# Reshaping a minibinder against a UPF0175 family protein

The starting design was a 70-residue minibinder with three helices, set against a UPF0175 family protein from Chloroflexota. Every structure and binding outcome here came from computational prediction, and none was measured.

Target sequence: MSSTHLELSAEWVNVLRPLADRSLDSFVKELAVLELYRRHLVSGGKAAELLGMERFEFIRYASRLGIPFMDMSPEEMADEAALVQTLR

Starting binder: SSDEIVKLVEELIEELSEFGDELSDKFKNYLSFIKELVERFKKGDEEEKADIFRILINQAKLLIEIADGR

Modelled complex:
Amino acid sequence: MSSTHLELSAEWVNVLRPLADRSLDSFVKELAVLELYRRHLVSGGKAAELLGMERFEFIRYASRLGIPFMDMSPEEMADEAALVQTLR
Amino acid sequence: SSDEIVKLVEELIEELSEFGDELSDKFKNYLSFIKELVERFKKGDEEEKADIFRILINQAKLLIEIADGR
């Protein structure tokens, strides 16, 4: 698969460029991946892969940003808790 | 203390691991990763220990909730 390019209007670029400490493409990609991870839409392993980082390195990085490690959603954690109760 | 939290996490992992294959695959993978974090904590320098401790505090809370069914 080839890569895909995203177009951002001048209004977007004017807002984002001064905030970015790297290429705009890399900055936007990181923001998207971090938000997907925070929302439990991707695992830490997948997020790391998307950013070209080692998994543990990514988990530490996200944690320093205030995004806790939680590869299981709150619903998945609740399901597991319920399962454990039936097994006792 | 950080050593107390690490010991607690290890005890919770051991307790939950006794259910074996009855646990979901995703949760077993989660437990395996937490075990890896504990090992990295024990071997890490001060900065790595601090980073991992911050992660483990949150995991201890989650593991307690699962073990207690609260």

The binder's second and third helices made most of the interface. At one end, binder F33, L37 and I52 met a hydrophobic patch around target F56, I59 and F69, bordered by salt bridges to target E54, R60 and R64. Further along, binder F27, Y30, L62 and I66 lay against a stretch containing target M70, M72 and M77. Binder F19 reached target V84, L87 and R88.

Each mutant carried replacements in the binder and was compared with the incumbent, the best design up to that point.

## K26M and F27Y

Due to K26M and F27Y, the predicted interaction was severely undermined. Methionine at 26 still touched target M72 and E76 but, being uncharged, lost the salt bridge to E76. Tyrosine at 27 kept the phenylalanine's neighbors, target M72 and E80, while adding a hydroxyl that may have been costly to bury. Either replacement could have been responsible.

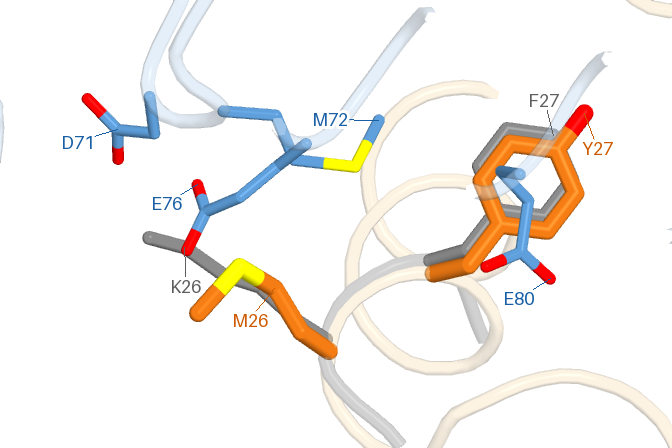
K26M and F27Y near target M72, E76 and E80, with old side chains in gray, new ones in orange and target residues in blue. Only one of the repeated predictions is pictured each time, with dashes for its possible hydrogen bonds; a bond that most other predictions lack is treated as absent in the text.

## R54Y and I55K

R54Y with I55K seemed to diminish predicted affinity sharply, and the mutant could not be placed reliably on the target. Binder R54 had only grazed target S63 and R64, whereas I55 had rested against target I59 and S63. A lysine there would put positive charge on a partly hydrophobic surface near target R60 and R64, making it the likelier culprit.

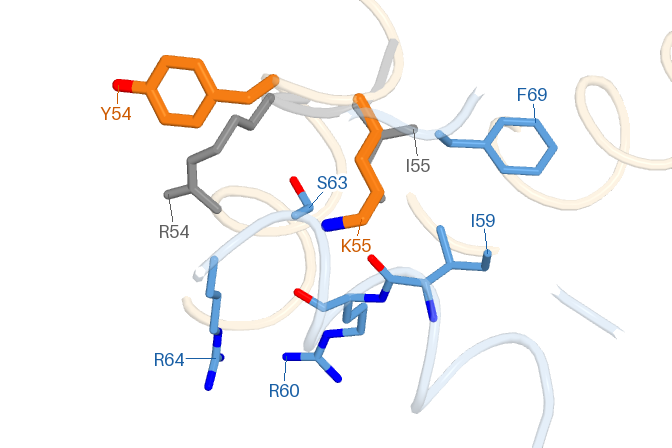
R54Y and I55K laid onto the earlier design's pose, near target I59, R60, S63 and R64.

## Y30Q and A67L

The mutant carrying Y30Q and A67L registered a rise in predicted affinity and became the incumbent. Binder Y30 had touched target F69 and M72; the slimmer glutamine kept only F69. At 67, the backbone hydrogen bond to target R88 was joined by one to Q85.

Elsewhere, binder L16 loosened from target V84, and binder I34 and Q59 stopped nestling against target F69. The binder may have settled a little differently, but neither replacement could be credited alone.

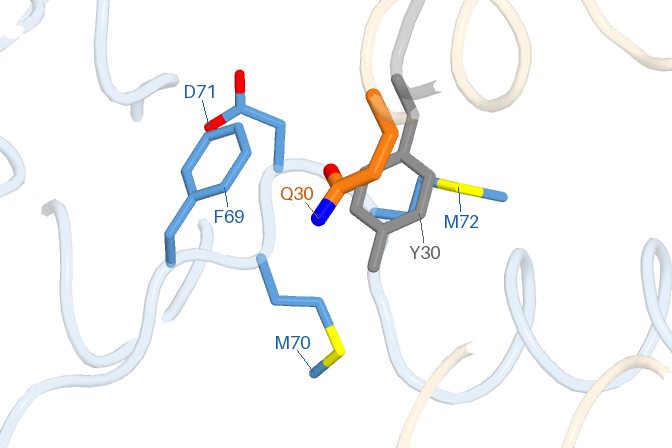
Y30Q beside target F69, M70, D71 and M72.

## F27H, F33I and R40L

With F27H, F33I and R40L introduced, binding was predicted to weaken greatly, and no dependable pose emerged. In the incumbent, F27 lay against target M72 and E80, F33 spanned target R55, F56, I59 and F69, and R40 paired with target E54. Trading both phenylalanines for smaller side chains, one of them polar, probably removed too much hydrophobic surface.

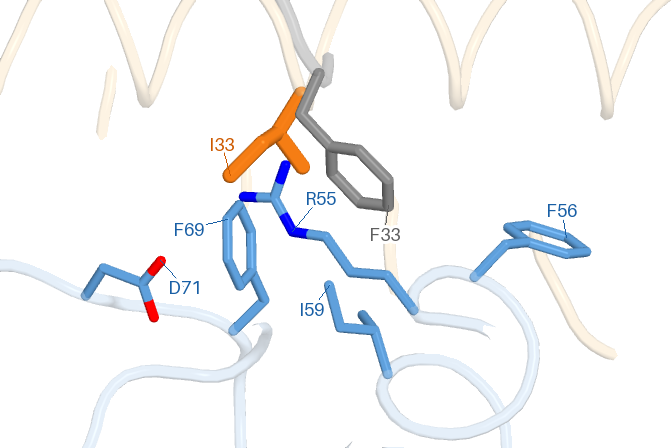
F33I laid onto the earlier design's pose, among target R55, F56, I59 and F69.

## L62F and D68N

After L62F and D68N, the predicted interaction was essentially undisturbed, so the incumbent stayed. Phenylalanine at 62 kept the leucine's contacts with target M70 and M77 and also reached P68. Position 68 of the binder only brushed target Q85 and R88, before and after. The larger ring evidently fitted, without a clear benefit in this pairing.

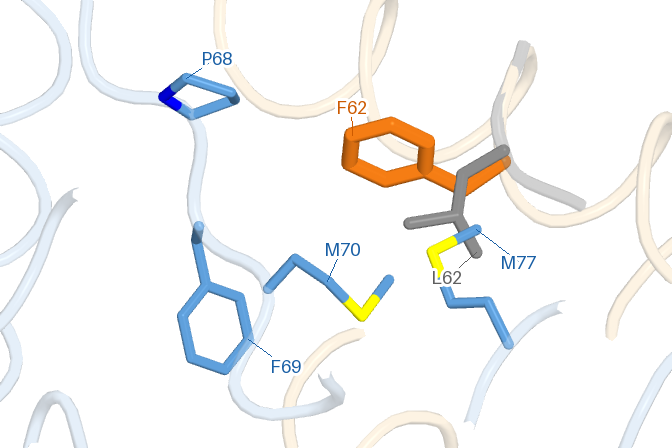
L62F beside target P68, M70 and M77.

## F19Y and E48K

F19Y and E48K seemed to leave predicted affinity intact and were not kept. Tyrosine at 19 covered target V84, L87 and R88 just as phenylalanine had. Binder E48 had leaned on target F56 and R60, while lysine hardly reached R60. Tolerance of a charge reversal suggested that position 48 contributed little.

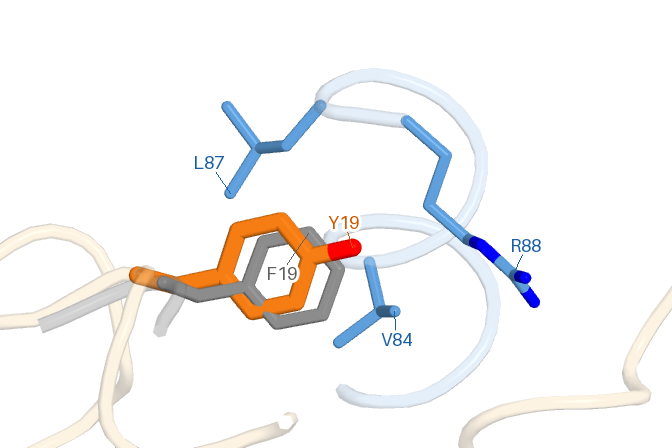
F19Y against target V84, L87 and R88.

## E48D and D68S

Predicted affinity came back flat for the E48D and D68S mutant, leaving the incumbent in place. The shorter aspartate at 48 gave up target F56 but formed a salt bridge with R60. Serine at 68 merely skimmed target Q85. Surface salt bridges compete with water, which may be why the new one brought no evident gain.

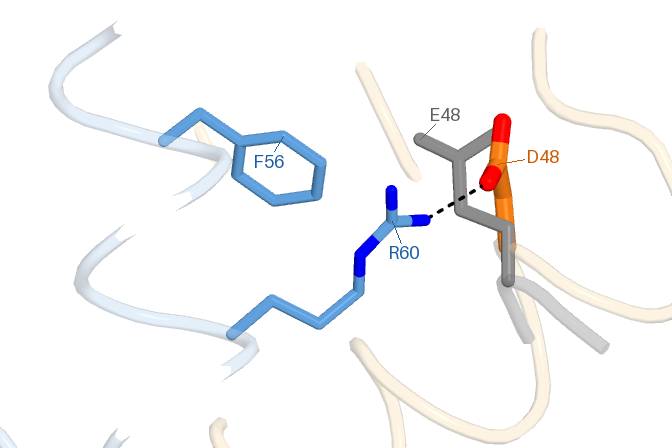
E48D near target F56 and R60.

## L16M, E48N and I55K

Introducing L16M, E48N and I55K was predicted to weaken binding drastically, with no trustworthy placement on the target. Binder L16 had been marginal at target V84, and position 48 had already accepted other residues. Binder I55 sat against target S63, and both mutants with lysine there had now lost their pose, which pointed toward that charge without isolating it.

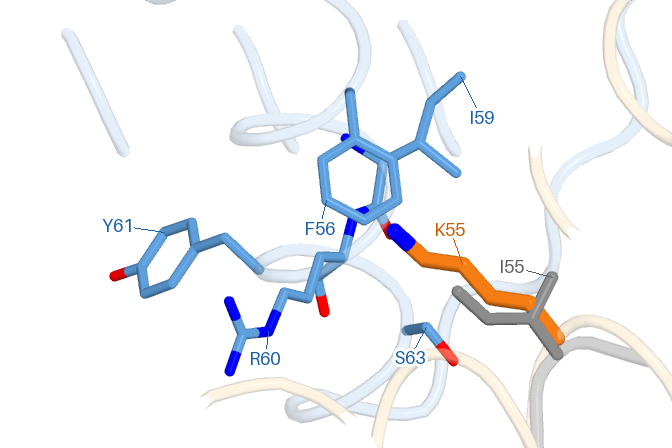
I55K laid onto the earlier design's pose, near target I59, R60 and S63.

## F27H, F33E and Q59Y

Due to F27H, F33E and Q59Y, the modelled interaction was badly undermined, and the binder's position became uncertain. Histidine again replaced the ring beside target M72 and E80. Glutamate at 33 would bring a charge into the patch around target F56, I59 and F69, and tyrosine at 59 could hardly reproduce the glutamine's hydrogen bond to the target F69 backbone. Any of these might have hurt.

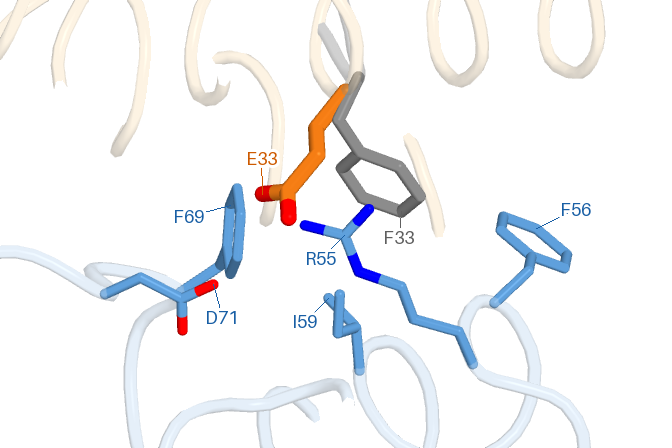
F33E laid onto the earlier design's pose, among target R55, F56, I59 and F69.

## F27V, R40E and R70H

Together, F27V, R40E and R70H seemed to cut predicted affinity steeply. Valine at 27 still touched target M72 and E80, though with much less surface to offer. Glutamate at 40 kept target F56 but lost the salt bridge to E54, and binder position 70 had no lasting contact either way.

Binder I66 also slipped off target A81 and V84 as binder E65 met target M77, hinting that this end of the interface had shifted.

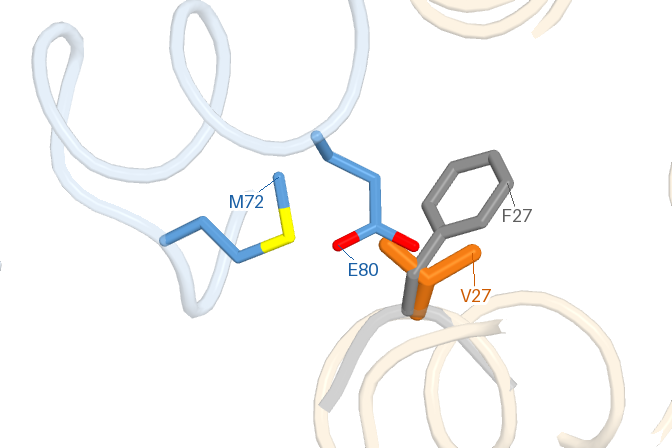
F27V beside target M72 and E80.

## F27Y, R40S and I52N

The mutant with F27Y, R40S and I52N showed a large drop in predicted affinity. Tyrosine at 27 again kept target M72 and E80, while serine at 40 lost the pairing with target E54. Asparagine at 52 abandoned target F56 and hydrogen-bonded to R60, which lost its salt bridge to binder D51. The new polar contact was probably poor compensation for the hydrophobic one, though the tyrosine was also suspect.

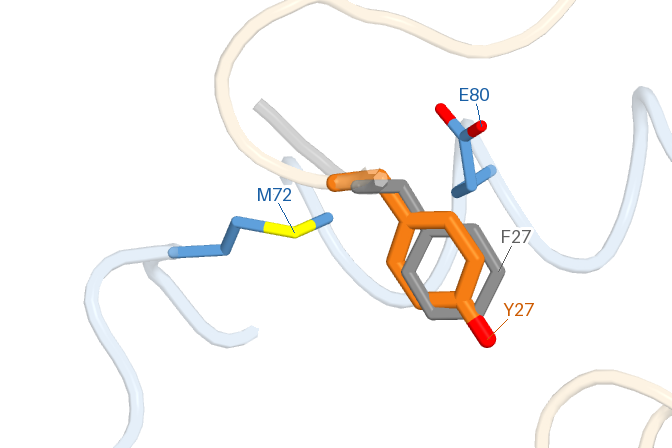
F27Y beside target M72 and E80.

## E15D, K26V and F27I

With E15D, K26V and F27I in the binder, binding was expected to weaken greatly. Position 15 lost only a faint contact with target R88. Valine at 26 kept target M72 but lost E76 and its salt bridge, while isoleucine at 27 kept target E80 but lost M72.

Binder S24 also lost its backbone hydrogen bond to target E80, and binder I66 drew away from E80 and A81. The shorter, branched side chains apparently supported this region less well.

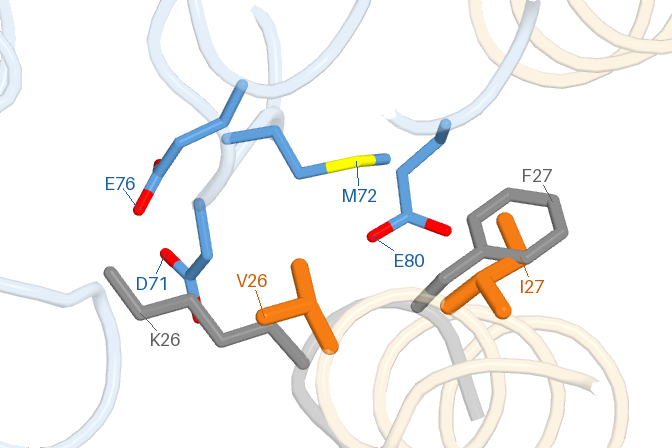
K26V and F27I near target M72, E76 and E80.

## E48L and I66W

Due to E48L and I66W, the predicted interaction was heavily undermined. Leucine at 48 retained target F56 and R60. Tryptophan at 66 retained target M77, E80, A81 and V84, and added a hydrogen bond to the M77 backbone.

However, binder L67 lost its backbone hydrogen bonds to target Q85 and R88, and binder F19 left target L87. The bulky indole may have wedged this end of the interface apart.

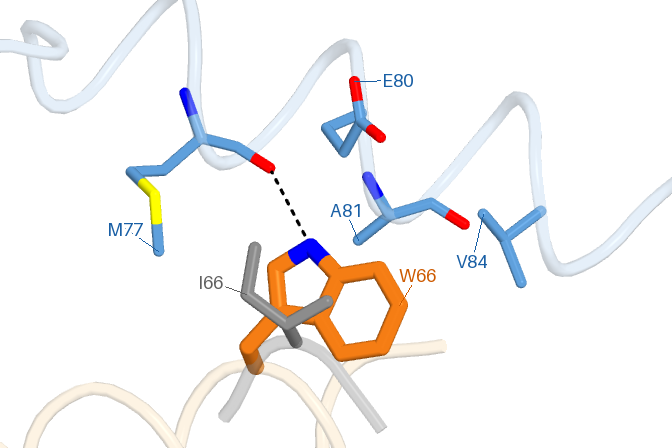
I66W among target M77, E80, A81 and V84.

## E48Q and I66L

E48Q and I66L seemed to leave predicted affinity where it was, and the incumbent stood. Glutamine at 48 scarcely touched target R60. Leucine at 66 kept target M77, E80, A81 and V84 and gained a backbone hydrogen bond to Q85, while binder F33 lost target F56 and binder L62 lost M77. A side chain of isoleucine's size apparently fitted where tryptophan had not.

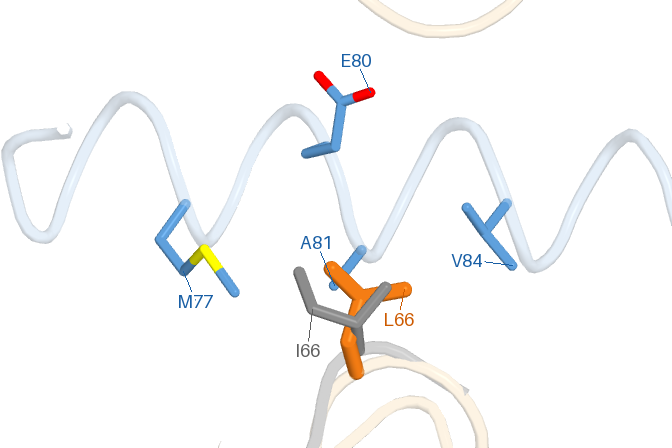
I66L among target M77, E80, A81 and V84.

## F27L, R40Q and E47P

Predicted affinity was down for the F27L, R40Q and E47P mutant, plainly though less steeply than in the earlier losses. Leucine at 27 still met target M72 and E80. Glutamine at 40 lost the salt bridge to target E54, and proline at 47 lost the one to target R64. Target R60 switched partners from binder D51 to E48. Leucine may have been a passable substitute for the ring, but the accompanying replacements blurred that comparison.

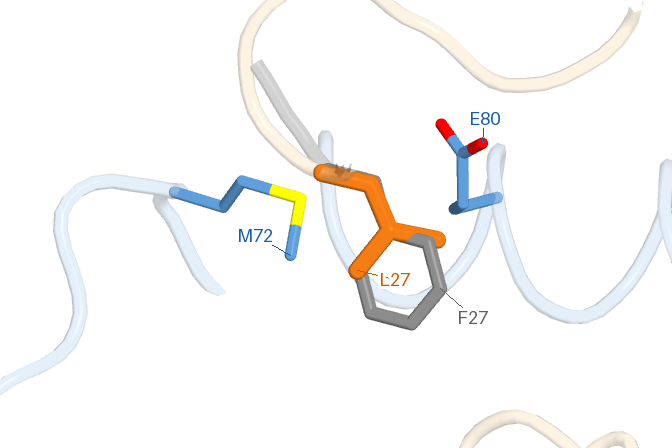
F27L beside target M72 and E80.

## E22D, R40E and Q59E

With E22D, R40E and Q59E introduced, binding was predicted to stay about the same, so none was adopted. Aspartate at 22 kept target L87. Glutamate at 40 lost the salt bridge to target E54, and glutamate at 59 lost the hydrogen bond to the target F69 backbone.

New contacts, from binder L37 to target F69 and binder E48 to target R60, may have compensated. The result made R40E a less likely cause of the earlier loss alongside F27V.

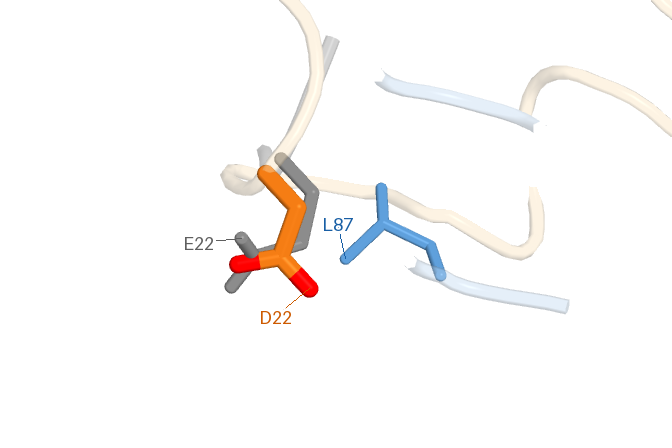
E22D beside target L87.

## L37I, F53I and L62F

Due to L37I, F53I and L62F, the predicted interaction was reinforced, and this mutant became the incumbent. Isoleucine at 37 kept target F56 and also reached F69. Phenylalanine at 62 again added target P68 to M70 and M77. Binder position 53 had no persistent target contact, so any effect there was presumably indirect.

Since L62F had made little difference alongside D68N, the gain probably needed L37I, F53I or the combination.

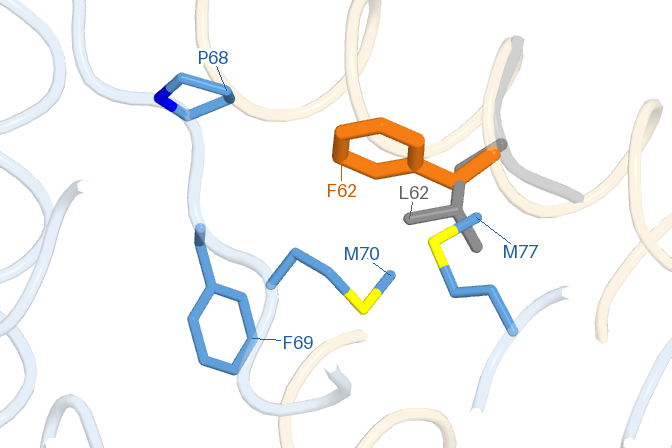
L62F against target P68, M70 and M77.

## R40K, E48V and D68N

R40K, E48V and D68N seemed to leave predicted affinity unchanged and were set aside. Lysine at 40 and valine at 48 both touched target F56, but gave up the E54 salt bridge and the R60 contact, respectively. Asparagine at 68 stayed peripheral, and binder I55 shifted from target S63 to I59. Once more, the pairing with target E54 looked dispensable.

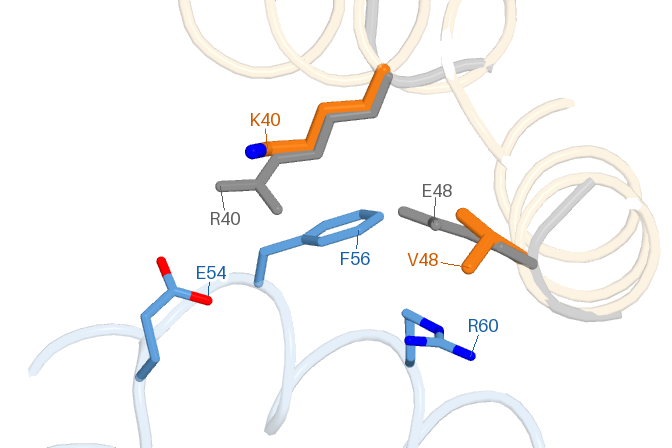
R40K and E48V near target E54, F56 and R60.

## N58Q, D68N and R70Q

The N58Q, D68N and R70Q mutant came out level in predicted affinity and did not displace the incumbent. Glutamine at 58 met target P68 as asparagine had. Binder position 68 still only grazed target Q85 and R88, and position 70 made no stable contact. Binder E48 came close to the like-charged target E57, with no evident net cost.

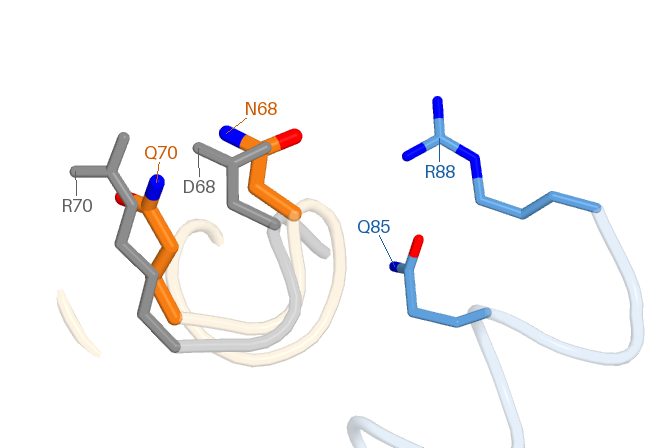
D68N and R70Q near target Q85 and R88.

## The final design

The best design carried Y30Q, L37I, F53I, L62F and A67L. It was predicted to bind far better than the start, and its interface was modelled with confidence. In this structure, binder Q30 touched target F69 and M70 and also hydrogen-bonded to the backbone of target F69 and D71.

Final binder: SSDEIVKLVEELIEELSEFGDELSDKFKNQLSFIKEIVERFKKGDEEEKADIIRILINQAKFLIEILDGR

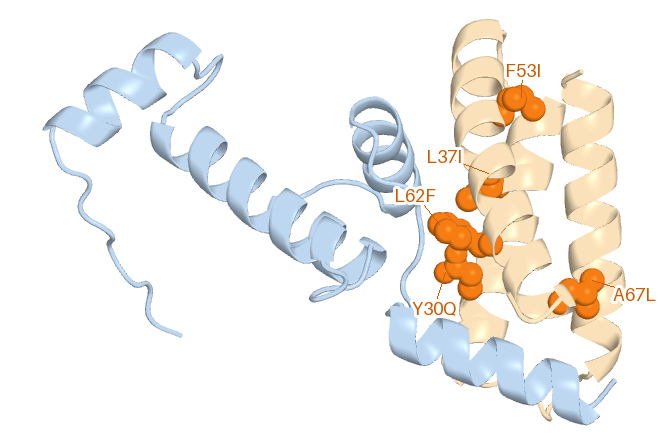
The final complex, with the target in pale blue, the binder in pale orange and side chains that differ from the start as orange spheres.

## What this target wants from a binder

The predictions favored hydrophobic cover for target F56, I59 and F69, supplied by binder F33, I37 and I52, with isoleucine at 55 alongside. They also favored phenylalanine at 27 against target M72 and E80, and K26 paired with target E76. Every mutant that replaced binder residue 26, 27, 33, 52 or 55 fared worse, although each carried other replacements too.

Along the rest of the interface, the predictions favored glutamine at binder position 30 near the target backbone, phenylalanine or leucine at 62 by the target's methionines, and isoleucine or leucine at 66. Leucine at 67, whose backbone bonded to target Q85 and R88, belonged to the best design, and either phenylalanine or tyrosine served at 19. Binder positions 40, 48 and 68 tolerated varied side chains.

The predictions argued against lysine at binder position 55, tryptophan at 66, smaller or more polar residues at 27 and 33, and asparagine at 52. Overall, they favored a close hydrophobic fit with backbone hydrogen bonds over extra salt bridges at the rim.